# Recognition of the tellurite resistance protein TerB by an antibody Fv

The target was the tellurite resistance protein TerB from Planctomycetota, in a sequence that may represent a single domain. Its site was a largely helical surface where charged side chains lay among hydrophobic patches.

Target sequence: MPHLKQLKSELLSDGVISPNEVARIRRHIEQDGALDFDDVAFLVELIGEAGEVCPEFDELFLPLMRHVLLKDGKIDLDEQAILVEMLIAGGSIRPSELKLLRDLQIEATETTPGFEKLCQTLDAIPAR

Starting Fv: VH: QVQLVQSGAEVKKPGASVKVSCKGSGYTNTYDKYHWVRQAPGQRLEWIGEIRIFSEITRYNQKFKGRVTLTVDISASTAYMELSSLRSEDTAVYYCAREFFTEYYLAIWGQGTLVTVSS VL: DVVMTQSPLSLPVTPGEPASISCRSSQSPLAPLDLFFFNWYLQKPGQSPQLLIYGASNRASGVPDRFSGSGSGTDFTLKISRVEAEDVGVYYCMQLLQIPSTFGQGTKVEIK

Predicted starting complex, target first:
Amino acid sequence: MPHLKQLKSELLSDGVISPNEVARIRRHIEQDGALDFDDVAFLVELIGEAGEVCPEFDELFLPLMRHVLLKDGKIDLDEQAILVEMLIAGGSIRPSELKLLRDLQIEATETTPGFEKLCQTLDAIPAR
Amino acid sequence: QVQLVQSGAEVKKPGASVKVSCKGSGYTNTYDKYHWVRQAPGQRLEWIGEIRIFSEITRYNQKFKGRVTLTVDISASTAYMELSSLRSEDTAVYYCAREFFTEYYLAIWGQGTLVTVSS
Amino acid sequence: DVVMTQSPLSLPVTPGEPASISCRSSQSPLAPLDLFFFNWYLQKPGQSPQLLIYGASNRASGVPDRFSGSGSGTDFTLKISRVEAEDVGVYYCMQLLQIPSTFGQGTKVEIK
């Protein structure tokens, strides 16, 4: 977590998370030693501030989201909130985010009614 | 219960800076946000920006870009707003407010800090 | 920026009578899970704003039953079923979905 805070000012100079910046994020995550909810919450917030991300970001971010959010097999209200924030961060919902939500729905052993409703609502939206 | 207590009124000259503090009492969830809102005399409420406590990531109203800095001191449960290059138009009451995690509204407001900018 | 437009801007009322305040948002404040990032605040004379309604229709804790909020899409309404003297002040709508967050112009409610 402290490593990602230091990275914030370096990453947002042009409002885009580029492949070079993804490499910096990866190095800082490796220095953190353990992945936790703070790490994914920070990255979700960073997406909203940046406004645009590259495919390399999704290749890093989405597996981390799945790993951290399913660590105990549950999607509770905190995880639901971070997923909502992810979905509104970029101004439109990305296809990879839809895939993440479907994967979480299938893999989680416990979820919230709000999360289940979210997945049902998004199933009606065509992929981009 | 969370309460927000702001620093006292300030009188500044054009071109100076002001730093307003907002001390929270009670339980603090570091996933909460502080928001800053101002109100010039007789005017509507105007949102300045927000900061999430744990990440210290800020979002600013573009109107204030380059002049406003939001910070938090987590150990002191205190948020700060610094506004630089003050103008007479910046004369206003400045409020801090708390958004609790997952709730999406400004639940608790500070008492306000009057900042007067005059020559 | 999302423009929040309130009507009326001034609302003189007789105690015991109903009051209604409209707010139109230039973009919908609707987020996933049918969450409206749309709130109403009351600023009483000499006080900080206080939350009345969140999520377009939910009363905040301690807010009397005479206050109700409704709306959908971009059109929202705050109603006071029977105005009391303590209800005077300026009412603001606010959206919190789009940056910058924005407030309406305010509706000043005062006793005739």

Nothing was measured in the laboratory: all structures and effects on binding were computed. Heavy- and light-chain residues carry the prefixes H: and L:, and unprefixed residues belong to the target. Numbering is sequential along each chain.

In the starting model, CDR-H2 met K5, K8, F42 and E45, while CDR-H1 lay against F37 and D38. CDR-H3 covered the area around A81, and CDR-L1 reached I88 and K117. Each variant was made from, and compared with, the current lead, meaning the best design up to that point.

## 1. H:Y104F

H:Y104F was predicted to be helpful, and the variant became the current lead. The CDR-H3 tyrosine had only grazed A81, V84 and E85, whereas phenylalanine packed against A81. Removing the hydroxyl probably let the ring settle on this small nonpolar side chain without burying a polar group.

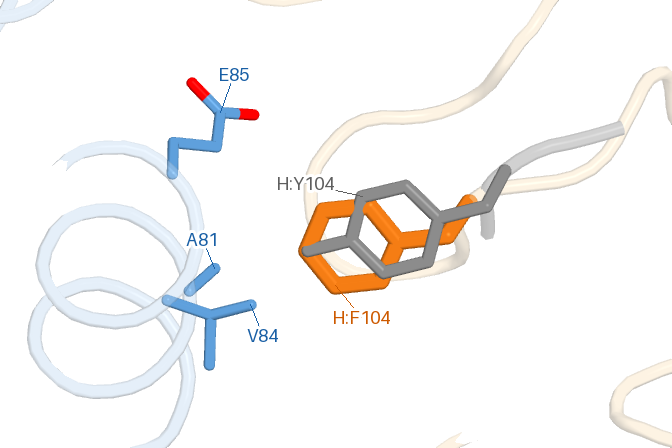
H:Y104F beside A81, V84 and E85, with the old side chain in gray, the new one in orange and target residues in blue. The close-ups each come from a single predicted structure, whose polar contacts are dashed; the text counts only contacts that most of the models share.

## 2. H:E56R

With H:E56R, the modelled interface deteriorated sharply. The CDR-H2 glutamate had formed a salt bridge with K5 and a backbone hydrogen bond to K8. The variant could not be placed reliably, but repulsion between arginine and these lysines was a plausible cause.

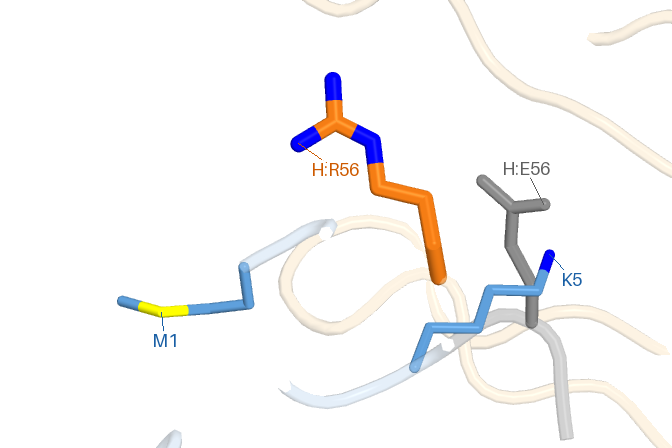
H:E56R with target residues M1 and K5.

## 3. H:R52G

H:R52G was predicted to be harmful. The CDR-H2 arginine had bridged the carboxylates of E45 and E85, while glycine scarcely reached E45. The salt bridge from H:R59 to E49 also disappeared. H:K33 took up an ion pair with E85, but this apparently could not replace a cation spanning both glutamates.

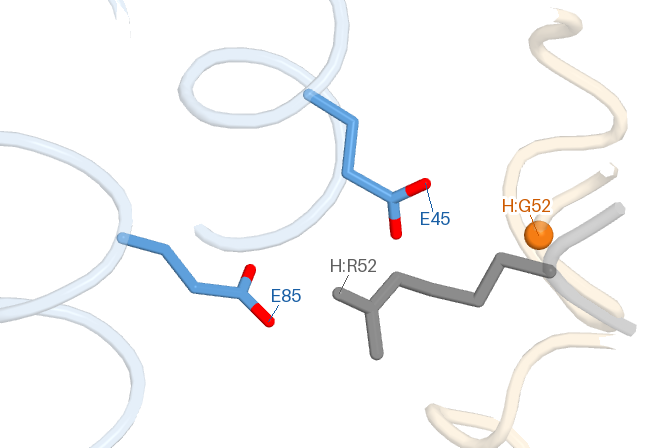
H:R52G with target residues E45 and E85.

## 4. H:T102L and L:P32Y

Together, H:T102L and L:P32Y were predicted to be very harmful. In the current lead, the CDR-H3 threonine rested on L77 and A81, and the CDR-L1 proline on L87 and I88. No dependable arrangement emerged for the variant. Either larger side chain might have crowded the surface, and their effects could not be separated.

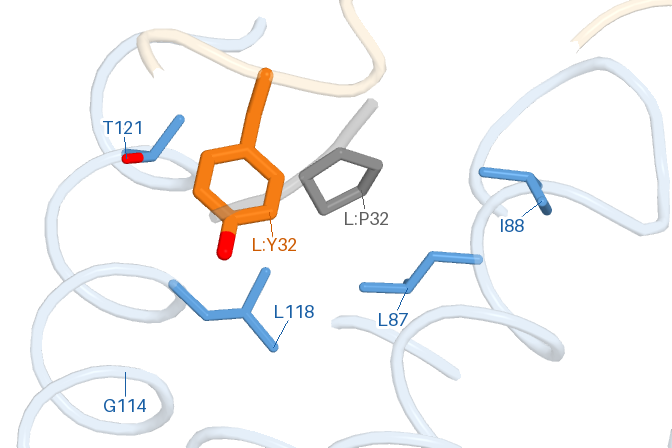
L:P32Y near L87, I88, L118 and T121, with the variant superimposed on the earlier design's pose.

## 5. H:E56T

The modelled interface deteriorated greatly with H:E56T. Threonine still touched K5, but the salt bridge and the backbone hydrogen bond to K8 were gone. Since a neutral replacement was costly as well as a positive one, the negative charge itself probably mattered here.

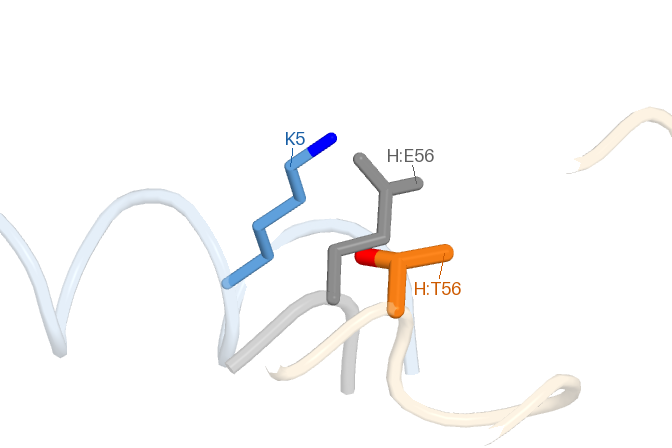
H:E56T beside target residue K5.

## 6. H:R52H

H:R52H was harmful in the prediction. Histidine stayed against E45 but formed no salt bridge with it or with E85. Elsewhere, H:R59 lost its ion pair with E49, and L:P32 left L87 and I88. Short and mostly uncharged, histidine seemed to share glycine's inability to satisfy this acidic patch.

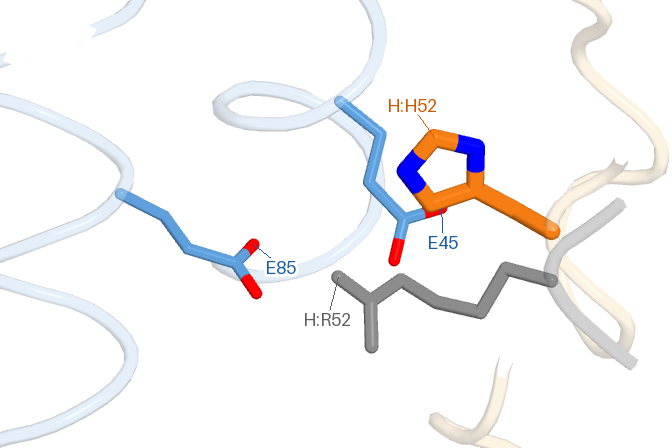
H:R52H with target residues E45 and E85.

## 7. H:S55K

H:S55K was predicted to be strongly harmful. The CDR-H2 serine had hydrogen-bonded to E45, and the lysine variant gave no trustworthy binding geometry. Although lysine complements glutamate in charge, its length may have been hard to accommodate so close to the target.

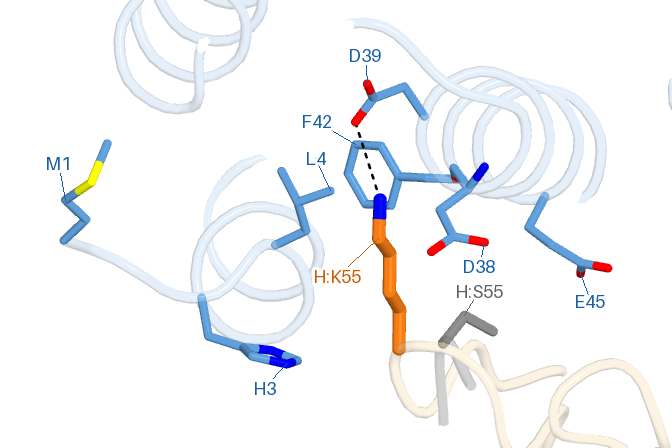
H:S55K among target residues including D38, D39, F42 and E45.

## 8. L:D34L

The modelled interface improved with L:D34L, which joined H:Y104F in the current lead. The aspartate had formed a salt bridge with K117, yet leucine made no persistent target contact. Instead, the contacts of CDR-L1 shifted: L:P29 met S92 and L:L30 met I88, while L:P32 left L87 and I88, and L:L33 left Q80.

The benefit may therefore have come from reseating the loop. It outweighed both the lost salt bridge and a new approach of H:E99 to the similarly charged E85.

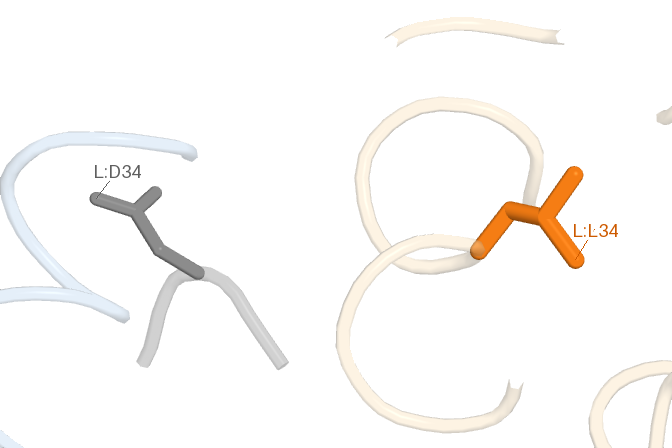
L:D34L with the old binder superimposed on the new pose and no target residue near enough to draw.

## 9. H:Y31R and L:L30I

The pair H:Y31R and L:L30I was predicted to be harmless, but brought no gain and was not kept. The CDR-H1 tyrosine had lain against F37 and A41 and hydrogen-bonded to D38. Arginine retained F37 and formed salt bridges with D38 and D78, perhaps trading packing for electrostatic attraction. In CDR-L1, isoleucine preserved leucine's contacts with I88, G91, S92 and I93, although L:P29 lost S92. Opposing effects of the two mutations could not be excluded.

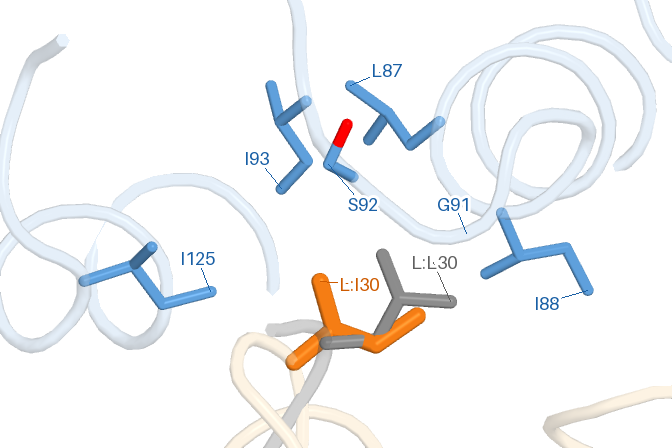
L:L30I among target residues including I88, G91, S92 and I93.

## 10. L:F36L

L:F36L was harmless in the model, and the current lead stood. The CDR-L1 phenylalanine had covered K117, L118 and T121, whereas leucine lay against V84. Some packing elsewhere lapsed, including that of L:L97 on I88. The aromatic ring appeared dispensable when another hydrophobic group took its place.

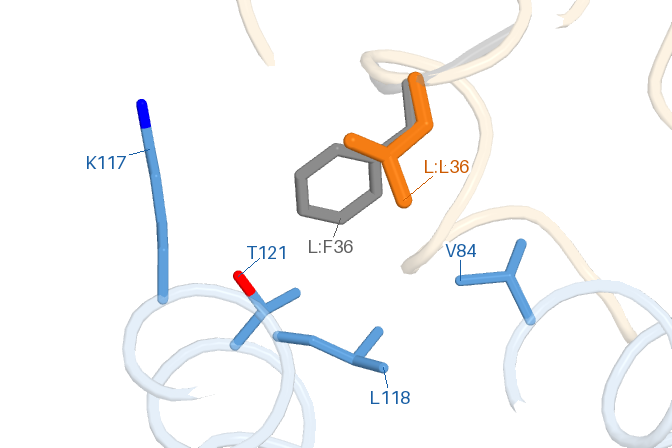
L:F36L with target residues V84, K117, L118 and T121.

## 11. H:Y31T

With H:Y31T, the modelled interface deteriorated. Threonine maintained none of tyrosine's contacts with F37, D38 and A41, and H:T102 also lost L77. The new side chain still carried a hydroxyl, but was probably too short to deliver it to D38.

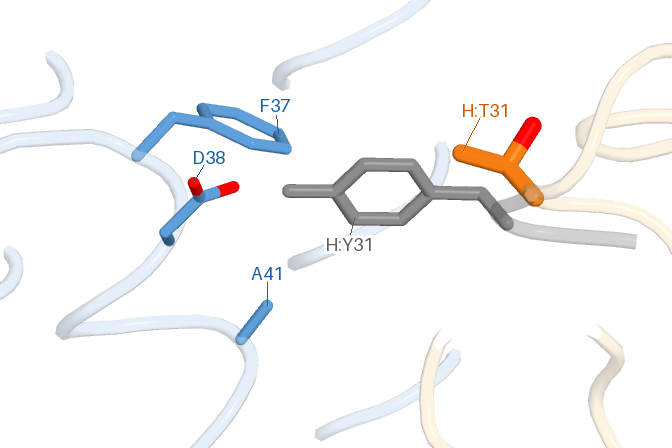
H:Y31T with target residues F37, D38 and A41.

## 12. L:F36Y

L:F36Y was predicted to be harmful. Unlike phenylalanine on K117, L118 and T121, tyrosine found no lasting partner. L:P29 and L:L30 released S92 and I88, while L:A31 and L:P32 met I88 and L87. The added hydroxyl may have been poorly accommodated in a mostly nonpolar setting, displacing the loop.

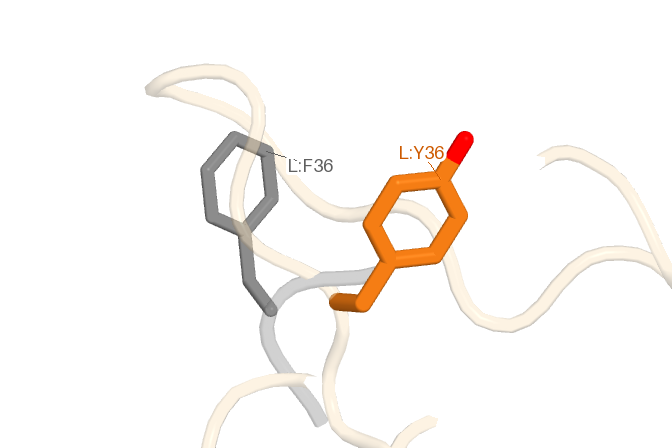
L:F36Y with the old binder superimposed on the new pose and no target residue within drawing range.

## 13. L:P29L

L:P29L was predicted to be harmless and was not carried forward. The CDR-L1 proline had rested on S92, while leucine only brushed G91 and S92. This contact with the target loop seemed to contribute little.

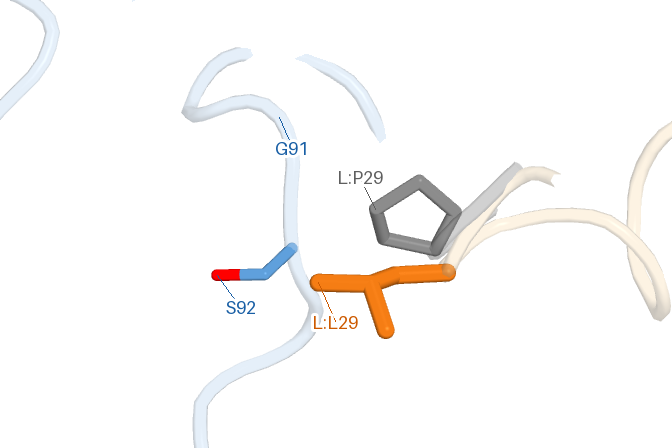
L:P29L beside target residues G91 and S92.

## 14. H:Y31G

The modelled interface deteriorated with H:Y31G. Glycine gave up the packing on F37 and A41 and the hydrogen bond to D38. Taken with the threonine and arginine variants, this suggested that the position needed enough length to reach F37 and a polar end for D38.

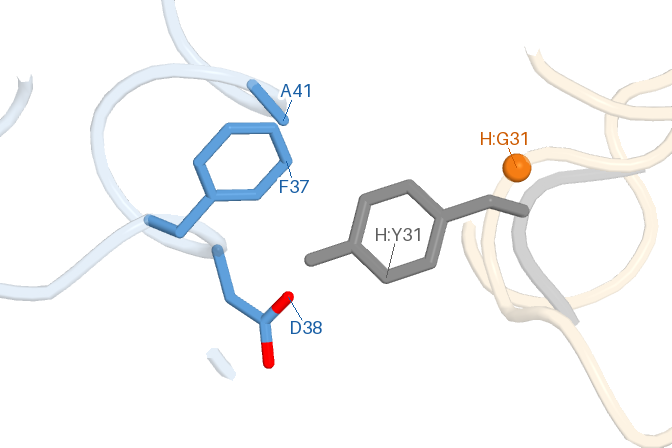
H:Y31G with target residues F37, D38 and A41.

## 15. H:T58A and L:F36L

Combining H:T58A with L:F36L was predicted to be helpful, and both entered the current lead. In CDR-H2, threonine and alanine alike barely reached E49. The light-chain leucine only skimmed V84 and L118, in place of phenylalanine's packing on K117, L118 and T121. Meanwhile H:F54 gained contact with F42, and H:S55 with E45.

Because L:F36L alone had been neutral, the gain pointed to H:T58A or to the combination. Direct contacts did not explain it, though a subtle adjustment of CDR-H2 was possible.

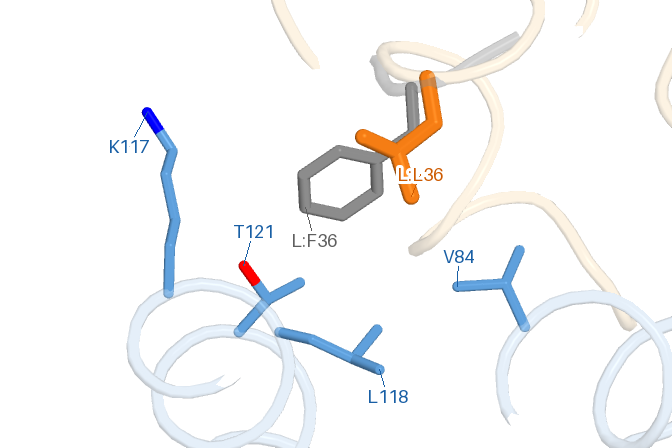
L:F36L in the paired variant, with V84, K117, L118 and T121.

## 16. H:E56Y and H:R59H

H:E56Y with H:R59H was predicted to be harmful. Tyrosine hardly touched K8 and lacked the salt bridge to K5. Histidine remained on G48 but lost arginine's hydrogen bond to that residue's backbone and its packing on E49. The result fitted the earlier preference for H:E56, although either mutation could have contributed.

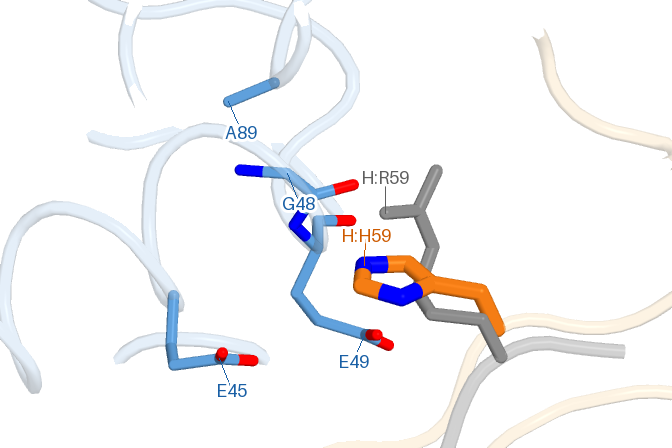
H:R59H with target residues E45, G48, E49 and A89.

## 17. H:S55Y and H:T102L

With H:S55Y and H:T102L, the modelled interface deteriorated severely. Tyrosine kept serine's contacts with K8 and E45, added packing on A41 and F42, and hydrogen-bonded to the backbone of D38 and F42. Leucine kept threonine's contact with A81 but exchanged L77 for D78.

However, H:F54 lost its packing on D38 and F42, and H:Y31 lost F37. The added bulk may have displaced well-seated neighbours, but neither mutation was tested alone.

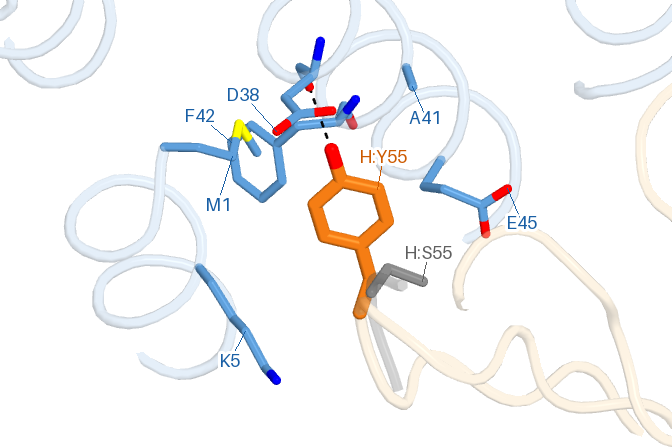
H:S55Y among target residues including D38, A41, F42 and E45.

## The final design and the preferences of the site

The best design was variant 15, carrying H:T58A, H:Y104F, L:D34L and L:F36L. Its interface was modelled with confidence and was predicted to be far better than the starting one.

Final Fv: VH: QVQLVQSGAEVKKPGASVKVSCKGSGYTNTYDKYHWVRQAPGQRLEWIGEIRIFSEIARYNQKFKGRVTLTVDISASTAYMELSSLRSEDTAVYYCAREFFTEFYLAIWGQGTLVTVSS VL: DVVMTQSPLSLPVTPGEPASISCRSSQSPLAPLLLLFFNWYLQKPGQSPQLLIYGASNRASGVPDRFSGSGSGTDFTLKISRVEAEDVGVYYCMQLLQIPSTFGQGTKVEIK

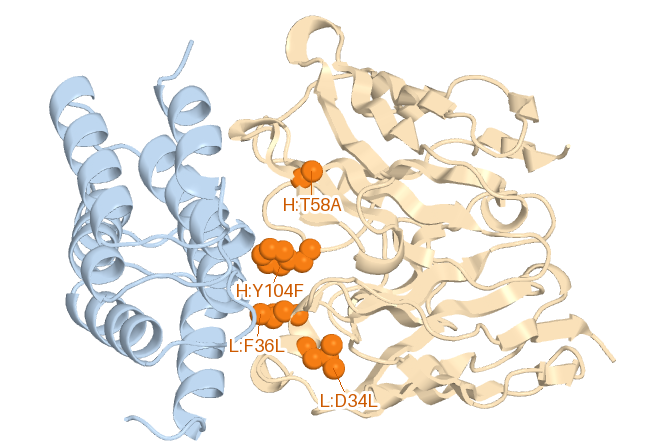
The final complex, with the target in pale blue, the binder in pale orange and side chains differing from the start as orange spheres.

The predictions favored charge complementarity in CDR-H2: arginine at H:52 for E45 and E85, and glutamate at H:56 for K5. Beside them, hydrophobic H:F54 and H:I57 covered F42, with a small serine at H:55. Position H:31 was best served by a long side chain able to reach F37 and bond to D38.

Around A81, V84 and I88, the models favored nonpolar groups, including phenylalanine at H:104 and the packing of L:L30 and L:F37. Leucine was preferred to aspartate at L:34, and either leucine or phenylalanine suited L:36.

The predictions argued against removing the charges at H:52 and H:56, shortening H:31, or placing tyrosine at H:104 or L:36. Every variant that enlarged H:55 or H:102 also fared badly, although only H:S55K was examined in isolation.